# Substitutions in an antibody Fv against a DUF930 protein

The target is a DUF930 domain-containing protein from Stappiaceae.

Target sequence: MRSNVDGVGHSRLQFCALEAMEQVGTYTQELRPDRLVPYALKTTVQNGLELYAPAGAVRSQGNWYELAYRCLLNEAGDRVMDFQFVLGPPVPENLWDDHGLAAVH

Starting Fv, with heavy (HC) and light (LC) chains each numbered sequentially: VH: QVQLQQSGDDLVKPGASVKLSCKASGYTFTNLNMDWIKQRPGQGLEWIGRINNFYGNPYYNEIFKGKATLTVDISSSTAYIQLSSLSSEDSAVYFCARDDNTVFFFVYWGQGTSVTVSS VL: DIQMTQSPASLSASVGETVTITCRTSGDYYDLLAWYQQKQGKSPQLLVYNVERLADGVPSRFSGSGSVTQYTLKISSLQPEDFGNYYCQHDKITSTTFGGGTKVEIK

In silico complex, binder last:
């Protein structure tokens, strides 16, 4: 399976990650997101103003969950204009260390 | 139990406008994309546009700009499409569709609304 | 703009045969490609998403594959209930595009 481009600049990743955690937390009362790794299982892709994270992970209450998302930024890269996500199952614990997924802060 | 319930079929005159609705239930209507798709008799699926209820930004297929207007009413969990200046080419079934945050693709579809423009 | 070419436009096959439907794209779609089945008078139903993943309840005789600019839907051991129309789709946050469709008729 091919991956796309070398990844995305740090500030864009940060704004989209903050939005992702907010949107997941609004979507369900069962999760309280506190950390996100955009490239946990696959590299992120940028196409124009759209950032695509096909295989990220979001942490809530000491557990990691698979999260894919698409994030549309303004031209300056400092405001999220649109956002869409897919929340997946828990990431198996045996994968956490290899992918930088810490259970605690 | 996500359900998308579309408004009833319409018979309209050329040159008129029509507003179709798609009411969502069984879902929290706080961050929802809603897409609209046209299908003329015996033809394929044609994407009209998308609106996100949280961000409120509509996106349109270029060929429907000026023809279709997408809106949402968050308080009633209802998405709308208004079609203007109707002609025979607008006679079609119109679907609303959305994902369920487990895939990016259209898991839920409304039942479709048939619009017939009488000539 | 995203261009999608789906082929064939129609095909006729016997029960038990294997058929393949192809979707060609104008650019790299990064696994954001899906397939739908639509029976006459009904809404479309998602069959395959992310190129190769089956939607819930879809029989294993359906499979998807492909990459970059060419994708296929394969129906192995065709059944009478498989007749209908099939569409590929690419999705982005600001737009989506459907292929032109393939009508599958059972002989």
């Amino acid at each position: 399976m091919r991956s796309n481009v070398d990844g995305v600049g740090h500030s864009r990743l940060q704004f989209c990650a903050l939005e992702a955690m907010e949107q997941v937390g609004t979507y369900t009362q069962e999760l309280r997101p506190d950390r996100l790794v955009p490239y946990a299982l696959k590299t992120t892709v940028q196409n124009g103003l759209e950032l695509y994270a096909p295989a990220g992970a979001v942490r809530s209450q000491g557990n990691w969950y698979e999260l894919a998302y698409r994030c549309l930024l303004n031209e300056a890269g400092d405001r999220v204009m649109d956002f869409q996500f897919v929340l997946g199952p828990p990431v198996p614990e045996n994968l956490w260390d290899d992918h930088g997924l810490a259970a605690v802060h | 139990q996500v359900q998308l319930q579309q408004s009833g079929d319409d018979l309209v005159k050329p040159g008129a406008s029509v507003k179709l609705s798609c009411k969502a239930s069984g879902y929290t209507f706080t961050n929802l994309n809603m897409d609209w798709i046209k299908q003329r008799p015996g033809q394929g699926l044609e994407w009209i546009g998308r609106i996100n209820n949280f961000y409120g930004n509509p996106y349109y297929n270029e060929i429907f700009k000026g023809k279709a207007t997408l809106t949402v009413d968050i308080s009633s969990s209802t998405a709308y499409i208004q079609l203007s200046s109707l002609s025979s080419e607008d006679s079609a079934v119109y679907f609303c569709a959305r994902d369920d945050n487990t895939v990016f693709f259209f898991v839920y579809w409304g039942q479709g609304t048939s619009v017939t423009v009488s000539s | 703009d995203i261009q999608m070419t789906q082929s064939p436009a129609s095909l006729s096959a016997s029960v038990g045969e294997t058929v393949t439907i192809t979707c060609r794209t104008s650019g790299d779609y990064y696994d954001l490609l899906a397939w739908y089945q639509q029976k006459q008078g009904k809404s479309p139903q998602l069959l395959v998403y992310n190129v190769e993943r089956l939607a819930d309840g879809v029989p294993s005789r359906f499979s998807g594959s492909g990459s970059v600019t060419q994708y296929t839907l394969k129906i192995s051991s065709l059944q009478p209930e498989d007749f209908g129309n099939y569409y590929c789709q690419h999705d982005k946050i600001t737009s989506t595009t459907f292929g032109g469709g393939t009508k599958v008729e059972i002989k």

All structures and outcomes here are predictions, with no measured affinities behind them.

## LC I93L

The candidate carrying LC I93L ranks better than the starting design. In CDR-L3, LC Ile93 lies against target Glu50, Arg70, Cys71, Leu72, Asp82 and Phe83. Leucine, which branches farther from the backbone, keeps these neighbors except Phe83. A backbone hydrogen bond to target Glu50 drops out of this model, as does a salt bridge from LC Asp28 to target Arg2, so the contacts do not explain the gain. This candidate becomes the parent.

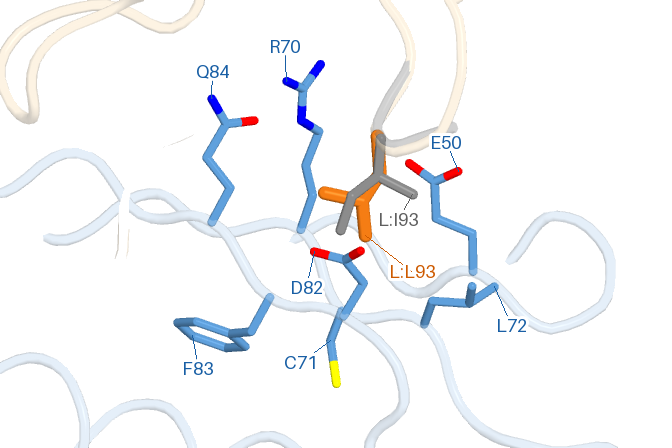
LC I93L near target Glu50, Arg70, Leu72 and Asp82, with the old side chain gray, the new one orange and target residues blue. These views use one predicted model apiece and draw its polar contacts as dashes; the discussion ignores those that don't recur across predictions.

## HC Y55R, HC N57P and LC L32R

Together, HC Y55R, HC N57P and LC L32R give a large predicted loss, and the candidate cannot be placed reliably on the target. In the parent's CDR-H2, HC Tyr55 covers target Val80 to Phe83 and hydrogen-bonds to Glu19 and Gln23, while HC Asn57 bonds to the backbone of target Met81. LC Leu32, in CDR-L1, rests against target Tyr52. Proline cannot donate a hydrogen bond, and the arginines bring charge to largely nonpolar contacts, so any of the changes could be responsible.

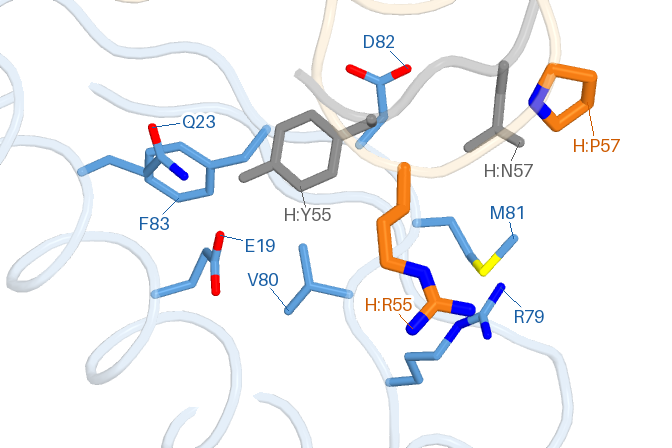
HC Y55R and N57P, laid onto the parent's pose, near target Glu19, Gln23 and Arg79 to Phe83.

## HC Y55N, HC N101G and LC K92S

The combination of HC Y55N, HC N101G and LC K92S ranks far worse, with no dependable binding mode. It removes the ring at HC 55 and the side chain of HC Asn101, a CDR-H3 residue that contacts target Tyr27 and Phe85 and hydrogen-bonds to the backbone of Phe85 and Leu87. LC Lys92 only grazes target Glu50 and Arg70, making the HC changes the likelier causes.

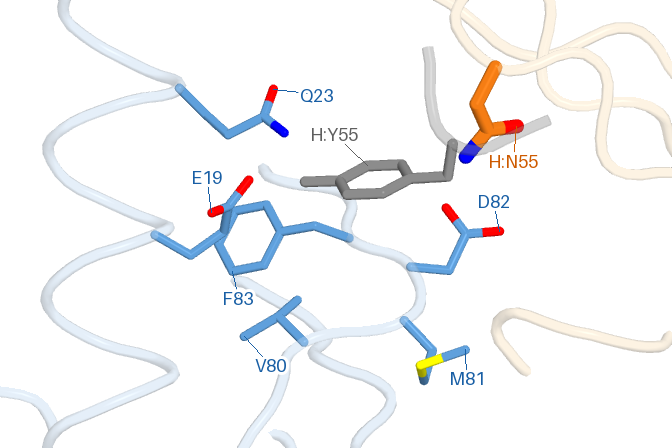
HC Y55N beside target Glu19, Gln23 and Val80 to Phe83.

## HC N33F

On its own, HC N33F is computed to be strongly unfavorable. HC Asn33, in CDR-H1, makes only marginal contact with target Asp82 and Gln84. The candidate's placement is uncertain, but a bulky ring may be hard to accommodate among the parent's surrounding side chains.

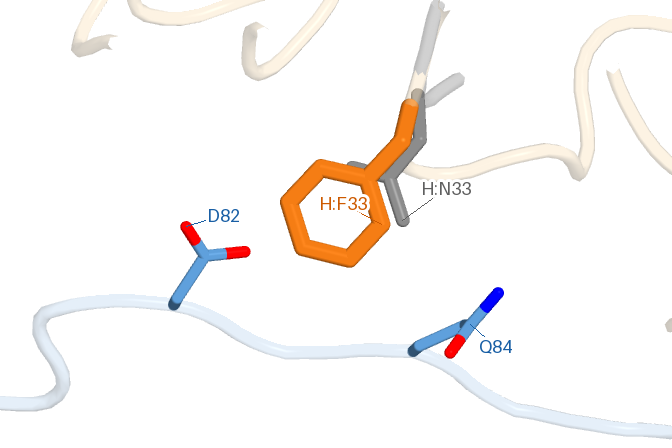
HC N33F, superposed on the parent's pose, near target Asp82 and Gln84.

## LC L93R

With LC L93R, the candidate comes out behind in the prediction. Arginine forms a salt bridge with target Asp82, a hydrogen bond to Gln84 and a backbone bond to Glu50. However, it gives up leucine's contacts with target Cys71 and Leu72 and brings positive charge close to Arg70. Some packing is gained elsewhere, but HC Asn57 and HC Tyr59 lose their hydrogen bonds to target Met81 and Asp82. The new salt bridge apparently cannot offset the repulsion and lost contacts, and the parent keeps leucine.

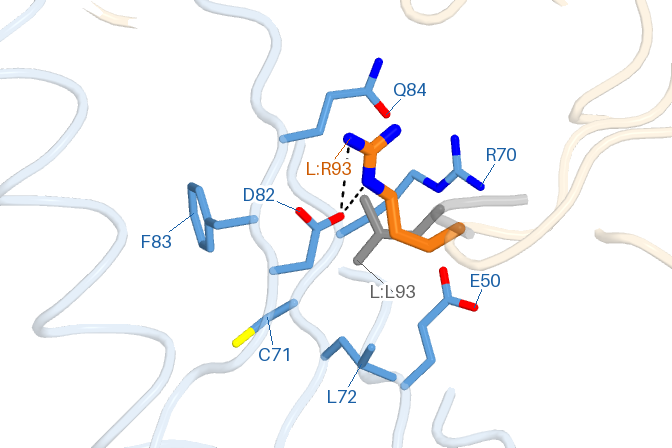
LC L93R among target Glu50, Arg70, Leu72, Asp82 and Gln84.

## HC N33S, HC Y55N and LC L32E

A large predicted loss follows from HC N33S, HC Y55N and LC L32E, and no credible complex emerges. Serine shortens a side chain with little target contact, asparagine removes the ring over target Val80 to Phe83, and glutamate replaces a hydrophobic partner of target Tyr52. Their effects cannot be separated here.

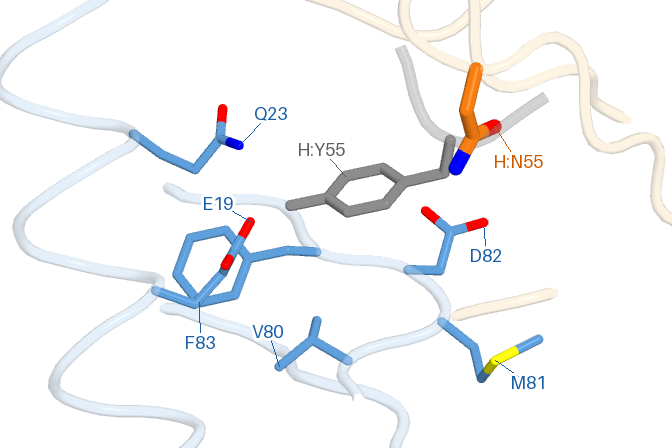
HC Y55N, placed on the parent's pose, beside target Glu19, Gln23 and Val80 to Phe83.

## HC F104I

The substitution HC F104I is expected to hurt badly, leaving the binding mode unresolved. From CDR-H3, HC Phe104 spans two target strands, contacting Ala68 to Arg70 and Gln84 to Val86. Isoleucine is also hydrophobic but is shorter and branched, which suggests that this surface needs the reach and flat face of a ring.

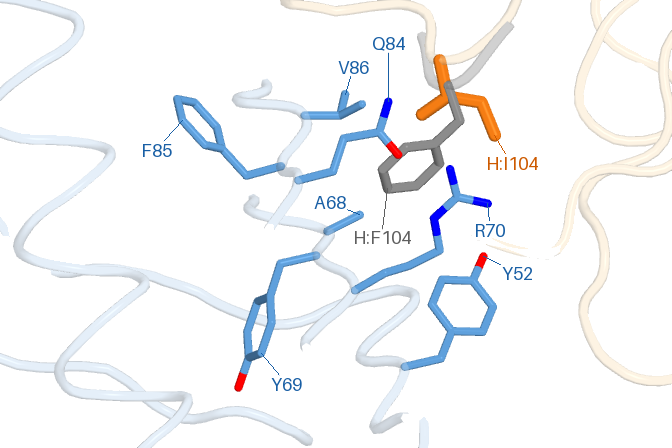
HC F104I, laid onto the parent's pose, near target Ala68 to Arg70 and Gln84 to Val86.

## HC Y55N

Taken alone, HC Y55N ranks far worse than the parent and yields no trustworthy complex. Asparagine can still form hydrogen bonds, but is probably too small to cover target Val80 to Phe83 or to reach Glu19 and Gln23. This substitution could by itself account for the losses in both earlier combinations containing it.

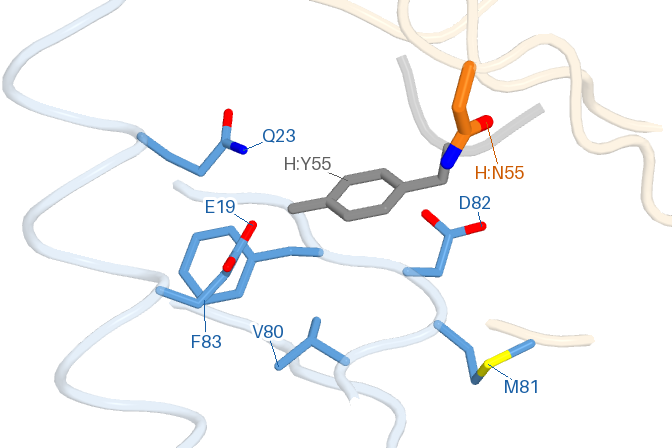
HC Y55N, superposed on the parent's pose, near target Glu19, Gln23 and Val80 to Phe83.

## HC N33F, HC Y55F and HC D99G

Combining HC N33F, HC Y55F and HC D99G gives a predicted gain. HC Phe55 still covers target Val80 to Phe83, although the hydrogen bonds to Glu19 and Gln23 go with the hydroxyl. HC Phe33 now presses against target Asp82, and glycine at HC 99, in CDR-H3, gives up aspartate's hydrogen bond to target Gln84. The unchanged HC Phe29, in CDR-H1, gains contact with target Thr26, Tyr27 and Phe85.

Since HC N33F is strongly unfavorable alone, its effect evidently depends on its companions. Removing the HC Asp99 side chain may make room for the ring, but no candidate isolates that effect. All three substitutions join LC I93L in the new parent.

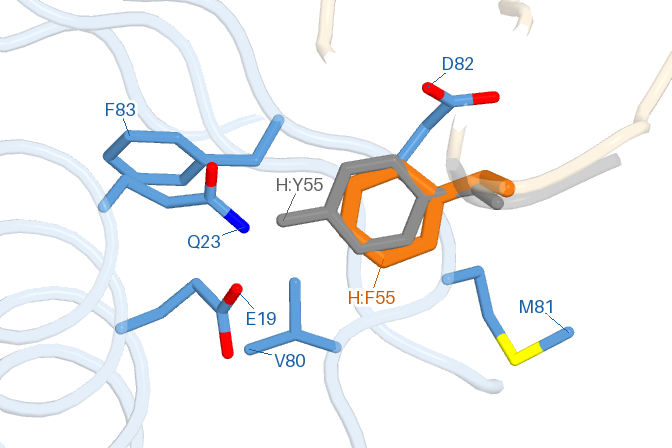
HC Y55F beside target Glu19, Gln23 and Val80 to Phe83.

## HC N31H, HC N101E and LC K92S

The candidate with HC N31H, HC N101E and LC K92S ranks worse. In CDR-H1, HC Asn31 hydrogen-bonds to target Gln23 and the Phe83 backbone, whereas histidine merely brushes Gln23. HC Glu101 retains target Tyr27 and the backbone pairing with Leu87 but loses Phe85, plausibly because a carboxylate cannot donate a hydrogen bond as an amide does. LC 92 remains peripheral. HC Phe29 also loses its packing, and new hydrogen bonds from HC Asn52 to target Phe83 and from LC Asp31 to target Tyr52 apparently do not compensate.

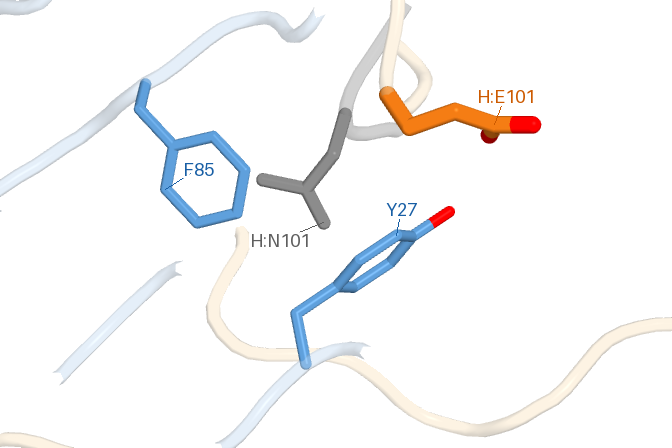
HC N101E near target Tyr27 and Phe85.

## HC F29L, HC N52P and LC L32I

As a set, HC F29L, HC N52P and LC L32I come out far behind in the prediction, without a reliable placement. Leucine shrinks the side chain meeting target Thr26, Tyr27 and Phe85, and isoleucine reshapes the contact with target Tyr52. Proline removes the hydrogen bond from HC Asn52 to target Asp82 and may distort CDR-H2. No single cause can be assigned.

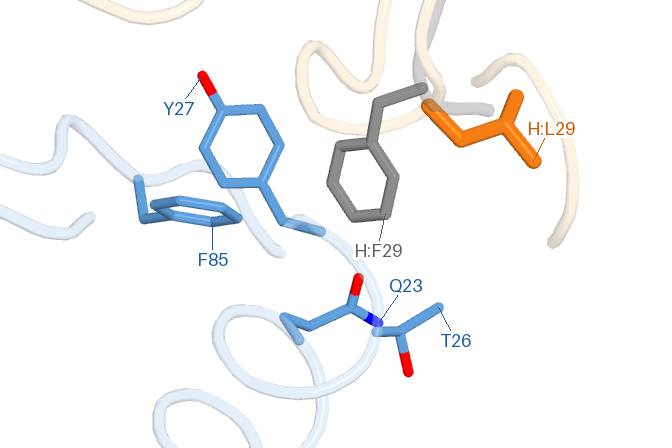
HC F29L, laid onto the parent's pose, near target Gln23, Thr26, Tyr27 and Phe85.

## LC D91Q

LC D91Q is computed to be highly unfavorable. In CDR-L3, LC Asp91 holds target Arg70 through a salt bridge and a backbone hydrogen bond. Glutamine still touches and hydrogen-bonds to the arginine, but carries no charge. LC Asp31 and LC Lys92 gain bonds to target Tyr52 and Arg70, respectively, while HC Asn31 loses its bond to target Phe83. The negative charge probably matters all the more because HC Arg50 also lies close to target Arg70.

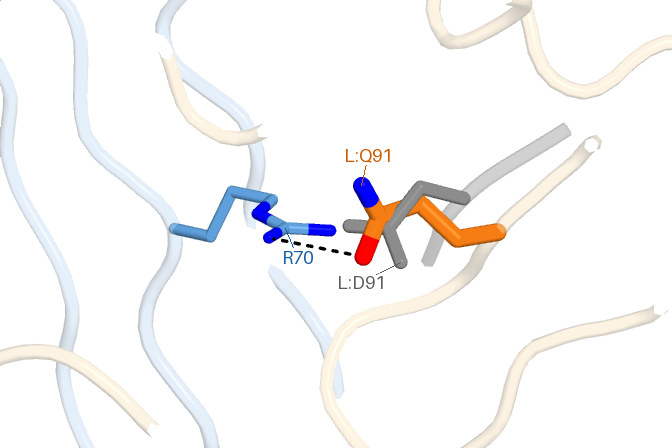
LC D91Q beside target Arg70.

## HC N101E

By itself, HC N101E produces a large predicted loss. The Fv shifts on the target, and HC 101 exchanges its contacts with target Tyr27, Phe85 and Leu87 for a glancing one with Thr43. HC Phe29 loses its packing too. The neutral amide seems to help anchor this side of the interface, though the contacts do not explain why glutamate costs less in the earlier combination.

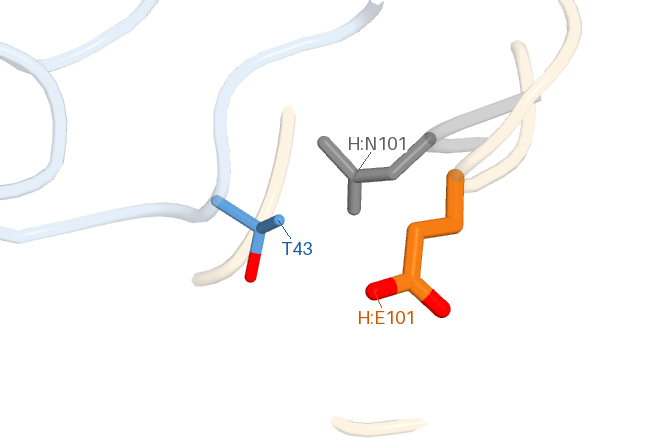
HC N101E near target Thr43, with the parent laid onto the candidate's pose.

## HC F33P, HC D100S and HC N101E

Introducing HC F33P, HC D100S and HC N101E is expected to hurt severely, and the complex is poorly defined. Proline removes the ring against target Asp82, while HC Asp100 has no consistent target contact to lose. Because HC N101E alone gives a large loss, little can be inferred about its companions.

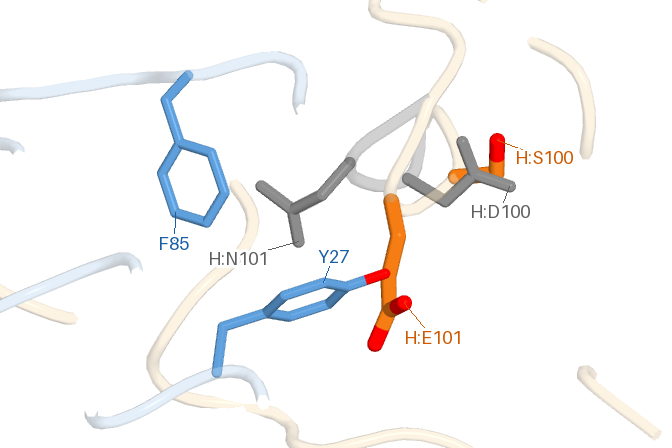
HC N101E and D100S, placed on the parent's pose, near target Tyr27 and Phe85.

## HC F55Y, LC L32K and LC L93P

With HC F55Y, LC L32K and LC L93P, the candidate ranks far worse and has no settled binding mode. Earlier parents accommodate tyrosine at HC 55, so the LC changes are more suspect. Lysine puts a charge beside target Tyr52. Proline constrains CDR-L3 where LC Leu93 fits against target Arg70 to Leu72 and, in this parent, forms a backbone hydrogen bond to Glu50.

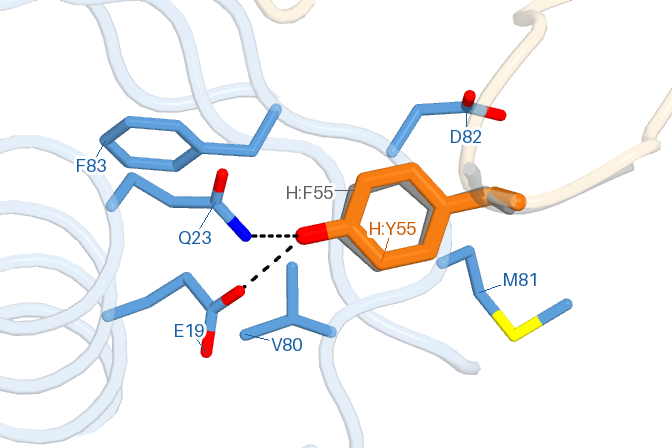
HC F55Y near target Glu19, Gln23 and Val80 to Phe83.

## HC T102K

HC T102K leaves the prediction essentially unchanged. Threonine and lysine at this CDR-H3 position both only skim target Val86, so the added length and charge probably have little to act on. The parent keeps threonine.

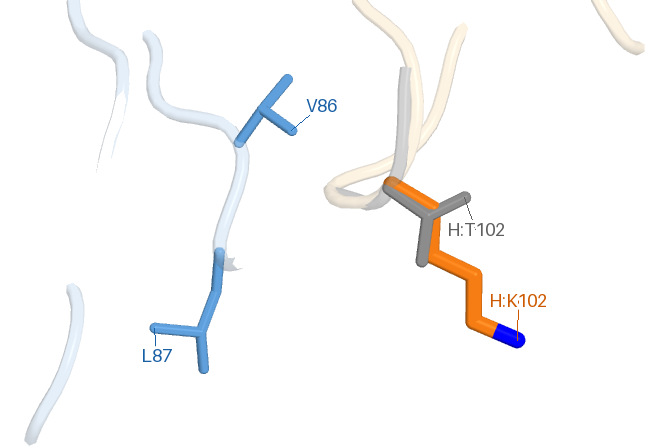
HC T102K near target Val86 and Leu87.

## LC K92S

The candidate with only LC K92S ranks level with the parent. Serine, like lysine, has only slight contact with target Glu50 and Arg70. This supports attributing the losses in earlier combinations containing LC K92S to their HC substitutions. It is not carried forward.

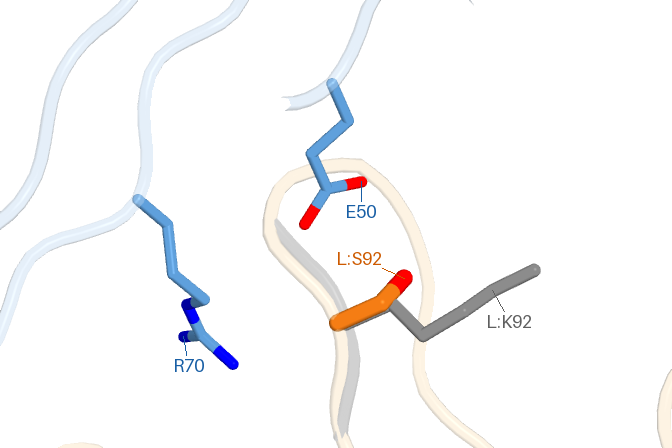
LC K92S near target Glu50 and Arg70.

## The resulting design and what the target favors

The best design carries HC N33F, HC Y55F, HC D99G and LC I93L. It ranks far better than the start, and its interface is predicted with confidence.

Final sequence: VH: QVQLQQSGDDLVKPGASVKLSCKASGYTFTNLFMDWIKQRPGQGLEWIGRINNFFGNPYYNEIFKGKATLTVDISSSTAYIQLSSLSSEDSAVYFCARGDNTVFFFVYWGQGTSVTVSS VL: DIQMTQSPASLSASVGETVTITCRTSGDYYDLLAWYQQKQGKSPQLLVYNVERLADGVPSRFSGSGSVTQYTLKISSLQPEDFGNYYCQHDKLTSTTFGGGTKVEIK

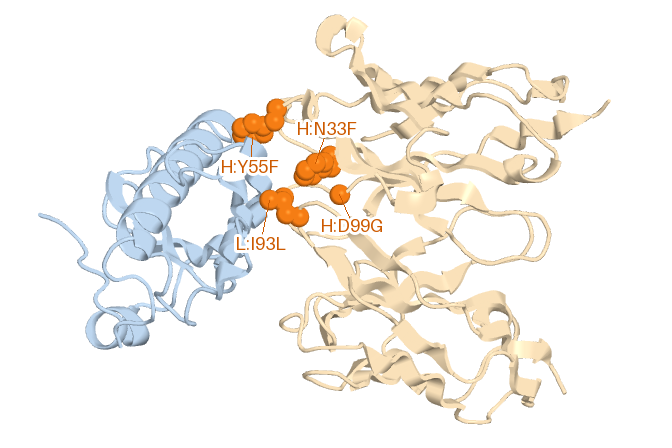
The whole final complex, with the target pale blue, the binder pale orange and side chains that differ from the start shown as orange spheres.

The predictions favor aromatic rings over the target's strands: HC Phe104 across Ala68 to Arg70 and Gln84 to Val86, and phenylalanine or tyrosine at HC 55 over Val80 to Phe83. Around target Arg70, they favor a negative charge at LC 91 and an aliphatic side chain, preferably leucine, at LC 93. Beside target Tyr27, Phe85 and Leu87, they favor the neutral amide of HC Asn101.

Less directly supported are HC Phe29 against target Thr26, Tyr27 and Phe85, LC Tyr30 and LC Leu32 against target Tyr52, and the hydrogen bonds from HC Asn31, Asn52, Asn57 and Tyr59 to target Gln23 and Met81 to Phe83. Phenylalanine at HC 33 is favored only in the company of HC Y55F and HC D99G, while HC 102 and LC 92 tolerate the changes tried.

The predictions argue against replacing the ring at HC 55 or HC 104 with a smaller side chain, neutralizing LC Asp91, or placing arginine at LC 93 or glutamate at HC 101. Every candidate with a new proline or a change at LC 32 also ranks far worse, although those substitutions occur only in combinations.